Working through mutations in a minibinder against an RlpA-like barrel protein

The starting design is a 78-residue minibinder that lays one strand between strands of its target and rests two helices against the neighbouring loops. The target is an RlpA-like double-psi beta-barrel domain-containing protein from Caldicellulosiruptor.

Target sequence: MVKEKKGAAGVILDSESAAHKTIKFWTRVKVTSLENGKSTTVKILDRGPYVQGRILDMVKTAFSKIHNPSKGIFRGKIEWPIQS

Starting binder: PPQAADDDEGGVVVIGVMTEADRRRNFRKTVEMVLRAAREGRPLSDLLISLARQARRAPPSERERYKALIRVELAKIQ

Backbone model:
């Protein structure tokens, strides 16, 4: 079932999404920056990143809740809860 | 044990932002990973889902660029 929908500009509205190589799609992952202590939650909707040294890439809107997107990367941790 | 753990890299990871250039690069890499997995007989379903999502997210002005990326990766398996 496709849960994605388009907004007014024809872009998918899941603006709180991220890419990860192996976490199951639709898993909600809590991301915390060790640089400033801020956290947000993203949904895994894509595979990758396939760039050495990166574990998870956030869409810009989710990233911006933690750091200015011009920073490019930050050090953090990721956690996801188990569904009972 | 629960599946809420970090991946295998000691709990501290590097997290990045998805720029438009990164989306294009990740699309090309995703195509490459599909073709590699097919050659090695590994499961494709997660990779194909990601590929389809990435293609659906491409703005109309980028569609020919994304098609060209697929052609480049297909040429590598000939």
């Amino acid at each position: 079932m496709v849960k994605e929908k388009k907004g007014a500009a024809g872009v998918i509205l899941d603006s709180e999404s991220a890419a990860h190589k192996t976490i199951k799609f639709w898993t909600r992952v809590k991301v915390t920056s060790l640089e400033n202590g801020k956290s947000t939650t993203v949904k895994i909707l894509d595979r990758g990143p396939y760039v050495q040294g990166r574990i998870l890439d956030m869409v810009k809107t989710a990233f911006s809740k933690i750091h200015n997107p011009s920073k490019g990367i930050f050090r953090g941790k990721i956690e996801w809860p188990i569904q009972s | 044990p629960p599946q809420a753990a970090d991946d295998d890299e000691g709990g501290v990871v590097v997290i990045g932002v998805m720029t438009e250039a990164d989306r294009r690069r990740n699309f090309r890499k995703t195509v490459e990973m599909v073709l590699r997995a097919a050659r090695e007989g590994r499961p494709l379903s997660d990779l194909l889902i990601s590929l389809a999502r990435q293609a659906r997210r491409a703005p109309p002005s980028e569609r020919e660029r994304y098609k060209a990326l697929i052609r480049v990766e297909l040429a590598k398996i000939q």

The binder's strand, Val13 to Val17, pairs with target backbone around Ile55 to Met58 on one side and Gly72 to Gly76 on the other. Its first helix lies against target Tyr50, and its second meets target Phe25 and Leu45 to Arg47. Nothing here is measured in a lab: every structure and every effect is a computed prediction. Each step mutates the binder and is compared with the best design so far.

Step 1 puts leucine in place of Thr30 and tyrosine in place of Leu44. Predicted binding places the pair above the starting design, so both are kept. Thr30, in the first helix, only grazes target Tyr50, whereas leucine packs against the ring. Loop position 44 has no stable contact either way, making leucine the likelier contributor, though neither is tried alone.

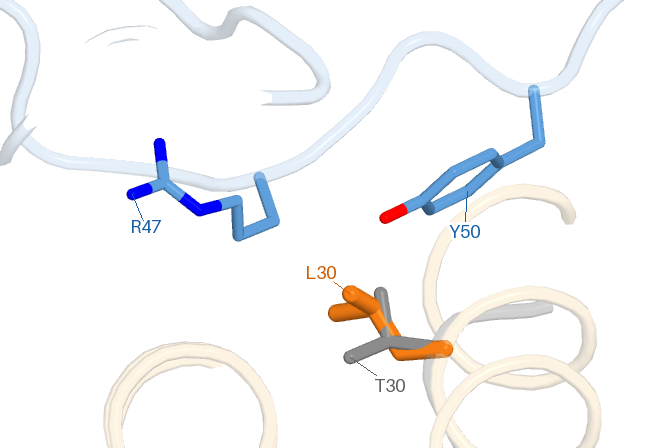
Leucine in place of Thr30 near target Arg47 and Tyr50, with the old side chain gray, the new one orange and target residues blue. Only one of the repeated predictions is pictured each time, with dashes for its possible hydrogen bonds; the text counts only contacts that most of the models share.

Step 2 tries glutamine in place of Val13 and threonine in place of Ile49. The model reports essentially unaltered binding. Gln13 keeps the backbone bond to target Gly76 and the packing on target Ile55, while Thr49 still meets target Phe25. Both sites seem to accept some polarity, but neither mutation is kept.

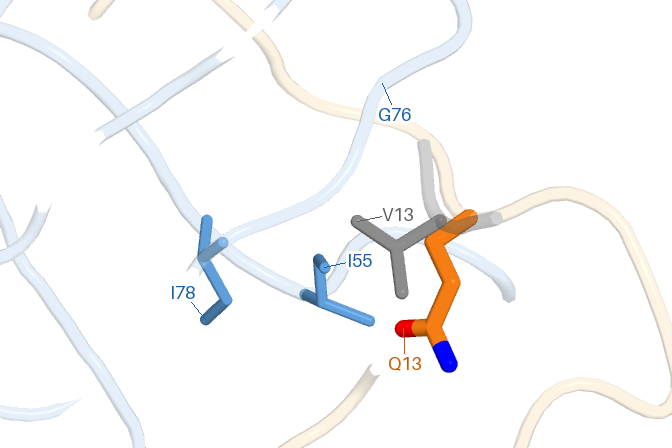
Glutamine in place of Val13, with target Ile55, Gly76 and Ile78.

When it comes to step 3, alanine in place of Pro60, predicted binding stays about where it was. Neither residue has a lasting target contact from this spot in the third helix, and proline stays.

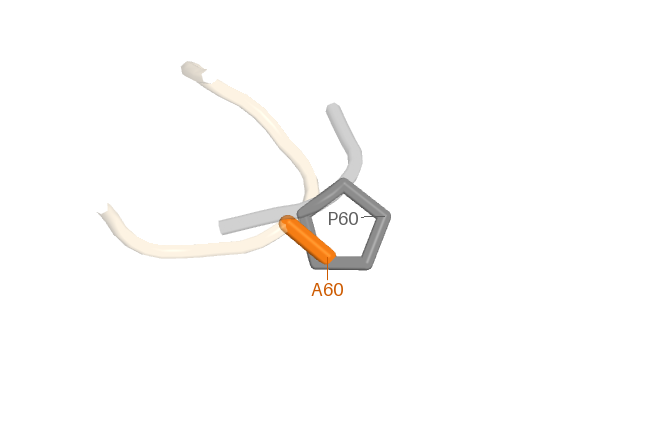
Alanine in place of Pro60, old binder overlaid on the new pose, with no target residue close enough to draw.

Step 4, serine in place of Val17, is predicted to fall below the best design so far. Valine packs against target Lys60, Phe63 and Gly72 and bonds to the Gly72 backbone. Serine holds none of this, and the binder shifts, changing its strand pairing. The branched hydrophobic side chain probably pins this end of the strand.

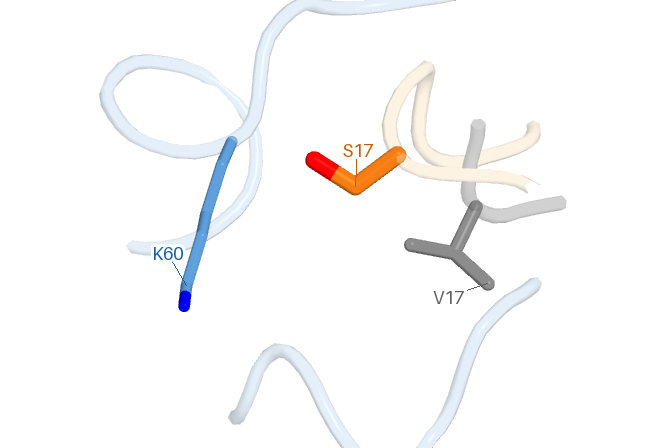
Serine in place of Val17 near target Lys60, old binder overlaid on the new pose.

For step 5, asparagine in place of Gly16 and threonine in place of Asn26, the model gives severely impaired binding. Gly16 normally bonds to the backbone of target Leu56 and Met58, and Asn26 touches target Arg47 and Tyr50. The variant has no reliable placement. Asparagine may crowd the paired strands, but either mutation could be responsible.

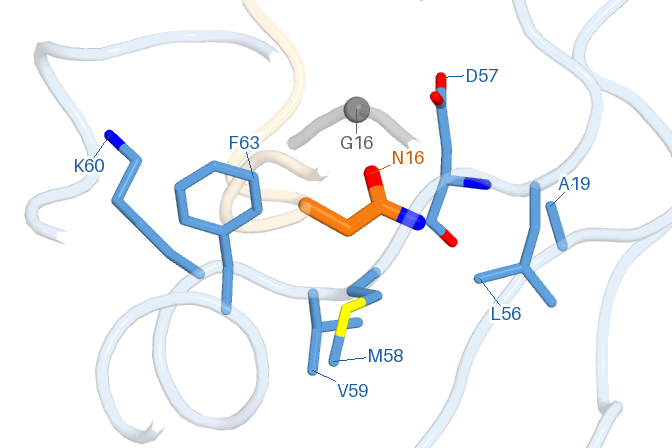
Asparagine in place of Gly16, overlaid on the earlier pose, with nearby target residues including Leu56, Asp57 and Met58.

With glutamine in place of Lys29 and phenylalanine in place of Arg53 in step 6, predicted binding gets worse. Gln29 still lies against target Tyr50. Phe53 packs on target Trp26 and Leu45 but cannot make arginine's hydrogen bond to the Leu45 backbone. That loss is a plausible cause, although the mutations are not separated.

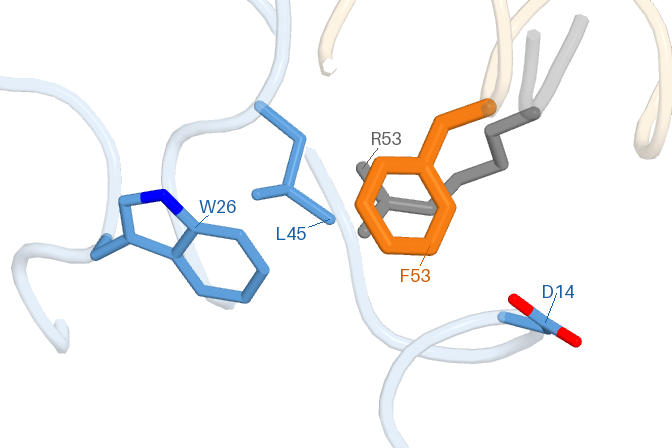
Phenylalanine in place of Arg53, old binder overlaid on the new pose, with target Asp14, Trp26 and Leu45.

Step 7 has serine in place of Gly16 and glutamate in place of Asp46, and the prediction puts it about level with the best design so far. Serine preserves the strand pairing and adds hydrogen bonds to target Leu56 and Asp57. Glutamate keeps the salt bridge to target Arg47. Some packing by binder Ile15 and Met18 disappears, perhaps offsetting the gains. Neither mutation is kept.

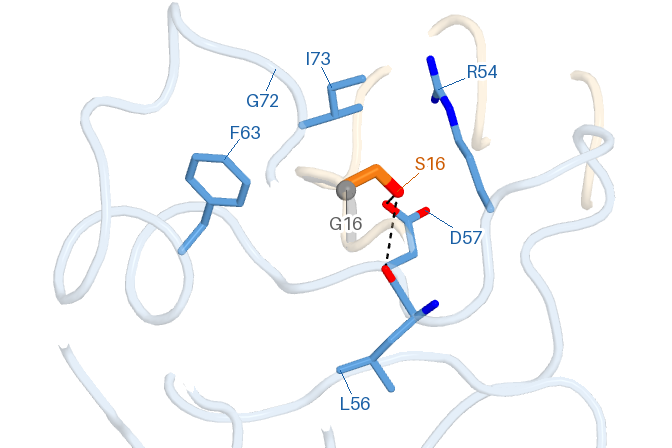
Serine in place of Gly16, with nearby target residues including Arg54, Leu56 and Asp57.

Step 8 combines alanine in place of Pro60 with glutamate in place of Leu69. Modelled binding is greatly improved, and both carry forward. Neither third-helix position holds a target contact, yet the second helix gains some: binder Arg53 forms a salt bridge with target Glu4, and binder Arg56 and Arg57 reach target Leu13. Since Ala60 alone changed little, Glu69 seems to matter, by itself or with Ala60. The contacts do not explain how.

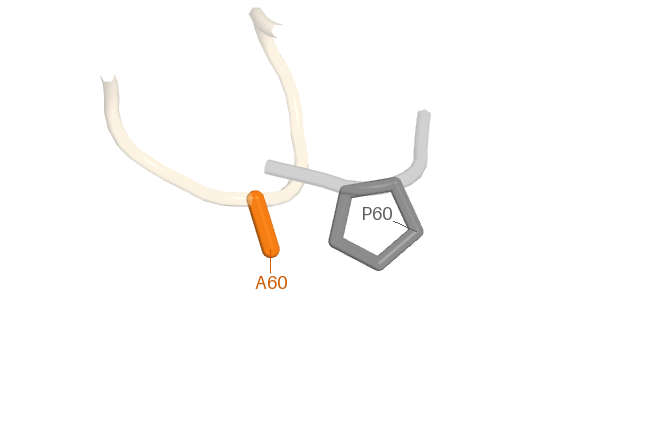
Alanine in place of Pro60, old binder overlaid on the new pose, with no target residue within drawing range.

As for step 9, alanine in place of Ile15, predicted binding gets far worse. From mid-strand, isoleucine reaches into a hydrophobic pocket formed by target Val31, Met58, Phe74, Gly76 and Ile78. Alanine keeps the backbone bond but packs only against target Leu56 and Phe74, presumably leaving the pocket underfilled.

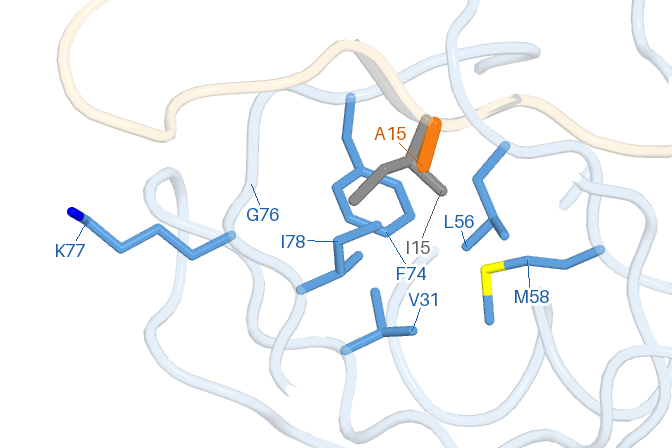
Alanine in place of Ile15, with nearby target residues including Val31, Met58, Phe74 and Ile78.

Step 10, leucine in place of Arg25 and serine in place of Arg53, is predicted to land far below the best design so far. Leu25 gains packing on target Val51. Ser53 bonds to target Asp46 but gives up arginine's contacts with target Glu4, Leu13 and Leu45, and binder Arg56 and Arg57 also leave target Leu13. Those losses point toward serine without proving it.

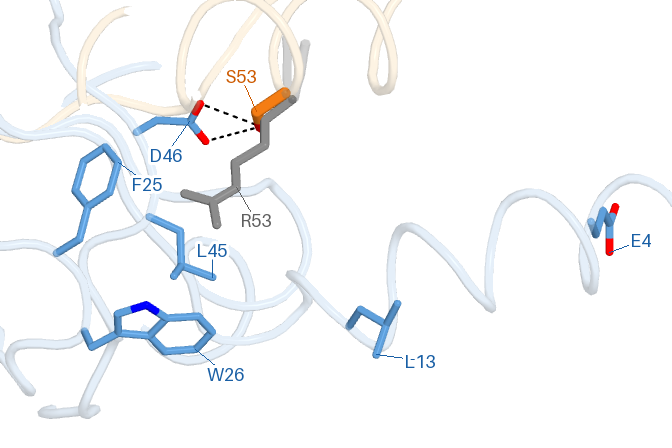
Serine in place of Arg53, with nearby target residues including Glu4, Leu13, Leu45 and Asp46.

For histidine in place of Ile15 and alanine in place of Gly16, step 11, the model returns sharply impaired binding. No dependable pose emerges. Since serine was tolerated at 16, I suspect the polar histidine ring, which looks ill suited to the hydrophobic pocket that isoleucine fills.

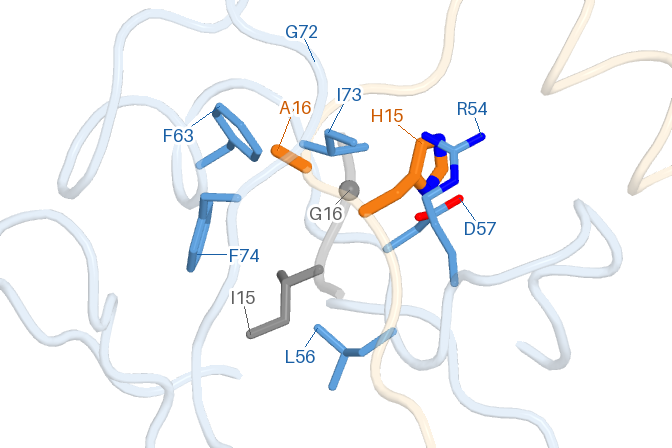
Histidine in place of Ile15 and alanine in place of Gly16, overlaid on the earlier pose, with target residues including Leu56, Asp57 and Phe74.

In step 12, with asparagine in place of Val12 and phenylalanine in place of Met18, predicted binding gets much worse. These positions flank the strand. Asn12 loses valine's contact with target Leu34. Methionine spreads across target Ala18, Ala19 and Asp57 to Val59, whereas the rigid ring packs only on Asp57, though the backbone bond survives. Either loss could matter.

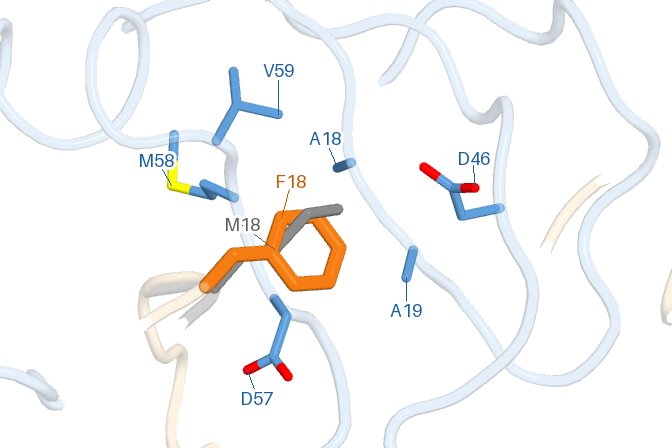
Phenylalanine in place of Met18, with nearby target residues including Ala18, Ala19, Asp57 and Val59.

Step 13 uses proline in place of Met33 and alanine in place of Ser45, and the prediction puts it far below the best design so far. The variant cannot be placed with confidence. Met33 normally packs on target Tyr50, while Ser45 has no regular contact. Proline lacks the backbone NH a helix needs, so disruption of the first helix is the likelier explanation.

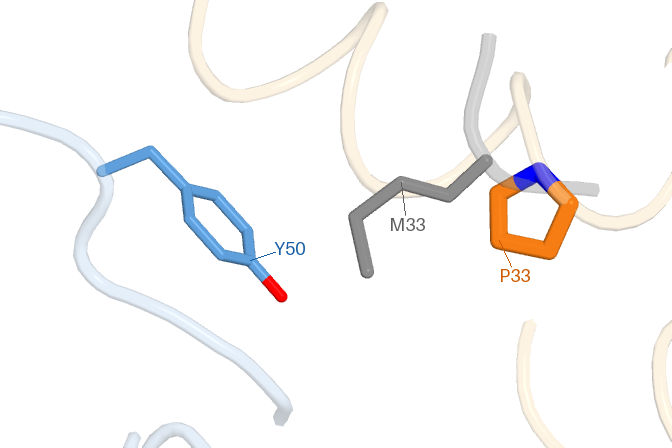
Proline in place of Met33, overlaid on the earlier pose, with target Tyr50.

Model output for step 14, glutamate in place of Arg57, shows heavily impaired binding. This second-helix arginine packs on target Leu13, hydrogen bonds to its backbone and to target Ser17, and forms a salt bridge with target Asp46. Glutamate retains none of these and is probably repelled by that aspartate.

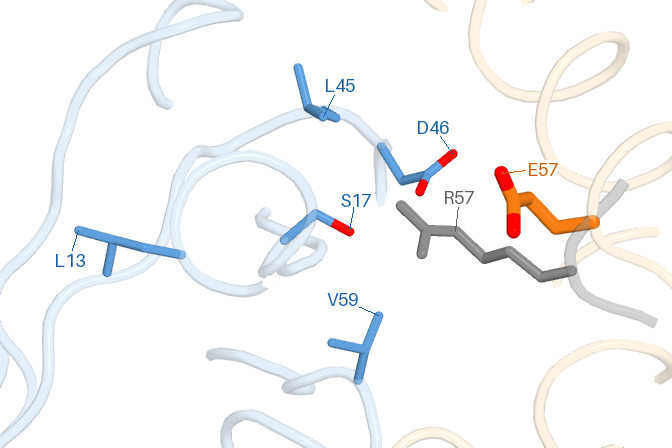
Glutamate in place of Arg57, with target residues including Leu13, Ser17 and Asp46.

When it comes to step 15, methionine in place of Arg57, predicted binding gets far worse. Methionine only brushes target Asp46 and Val59, and binder Arg53 swaps target Glu4 for target Asp14 and Asp46. A long neutral side chain also costs dearly, so repulsion cannot be the whole story: arginine's positive charge and hydrogen bonds appear to be needed.

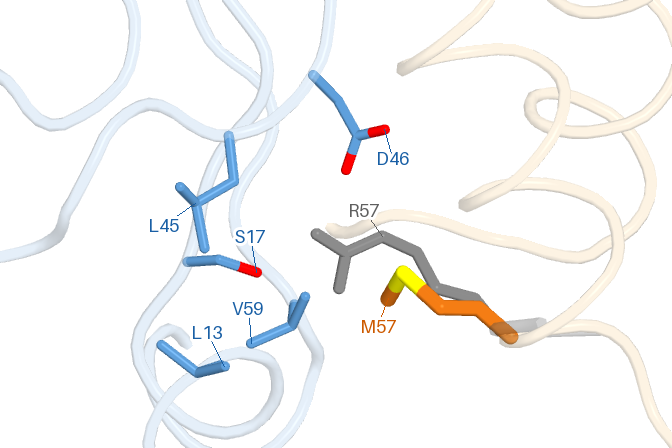
Methionine in place of Arg57, with target residues including Leu13, Ser17, Asp46 and Val59.

Step 16, glutamine in place of Met33, is predicted to sit below the best design so far. Glutamine still touches target Tyr50, but its amide is probably a poorer partner for the ring than methionine is. Binder Arg53 and Arg56 also lose their packing on target Leu13.

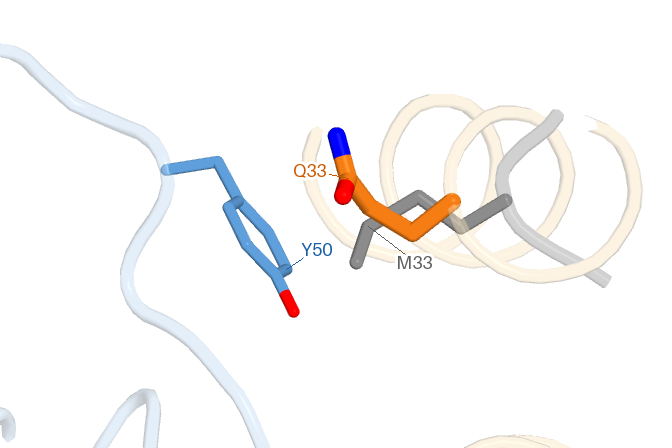
Glutamine in place of Met33, with target Tyr50.

For step 17, phenylalanine in place of Gly16 and serine in place of Arg53, the model gives drastically impaired binding. There is no trustworthy pose to inspect. A ring may not fit where glycine pairs with the target backbone, but Ser53 also featured in the large drop of step 10, so the cause stays open.

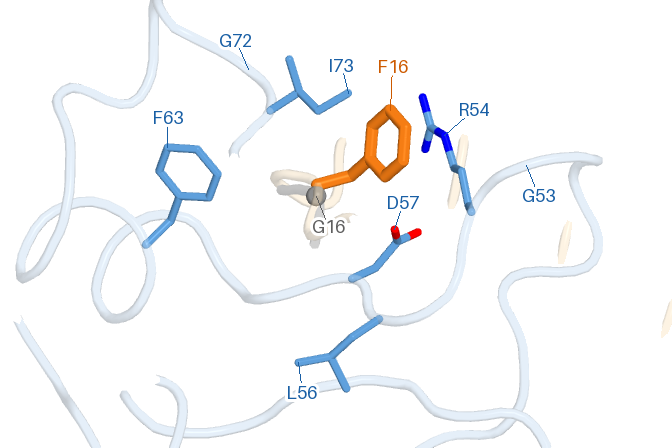
Phenylalanine in place of Gly16, overlaid on the earlier pose, with target residues including Arg54, Leu56, Asp57 and Phe63.

With valine in place of Lys29 in step 18, predicted binding gets better, and the mutation is kept. Both residues pack against target Tyr50, so the contacts alone do not explain it. A compact, uncharged side chain may simply suit the ring better, alongside binder Leu30 and Met33.

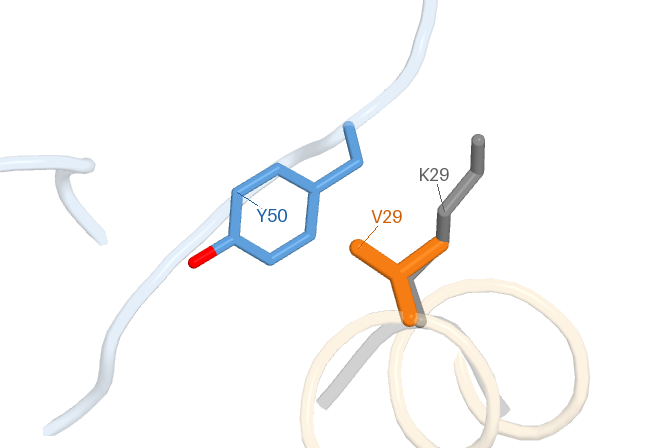
Valine in place of Lys29, with target Tyr50.

That makes the step 18 design the best overall, carrying Val29, Leu30, Tyr44, Ala60 and Glu69. Its modelled interface is confident, and its predicted binding is far better than the starting design's.

Final binder: PPQAADDDEGGVVVIGVMTEADRRRNFRVLVEMVLRAAREGRPYSDLLISLARQARRAPASERERYKAEIRVELAKIQ

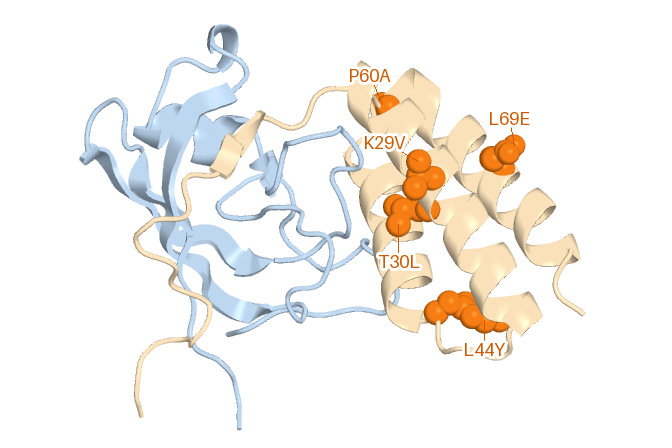
The whole final complex, target pale blue and binder pale orange, with side chains that differ from the start as orange spheres.

So what does this target want? The predictions favor a strand paired on both edges, with a large aliphatic residue like Ile15 filling the hydrophobic pocket, glycine or serine at 16, and valine at 17. Binder Val12 and Met18 look worth retaining, though they were only changed together. Around target Tyr50, the preference is for hydrophobic side chains at binder positions 29, 30 and 33. In the second helix it is for arginine at 57, and probably 53, facing target Asp46, Glu4 and Leu13. Away from the interface, Glu69 with Ala60 is favored too.

The same predictions argue against shrinking Ile15, making position 17 or 33 polar, and neutralizing or reversing the charge at 57. Larger residues at 16 and proline within the first helix also look risky, although that evidence comes only from paired mutations.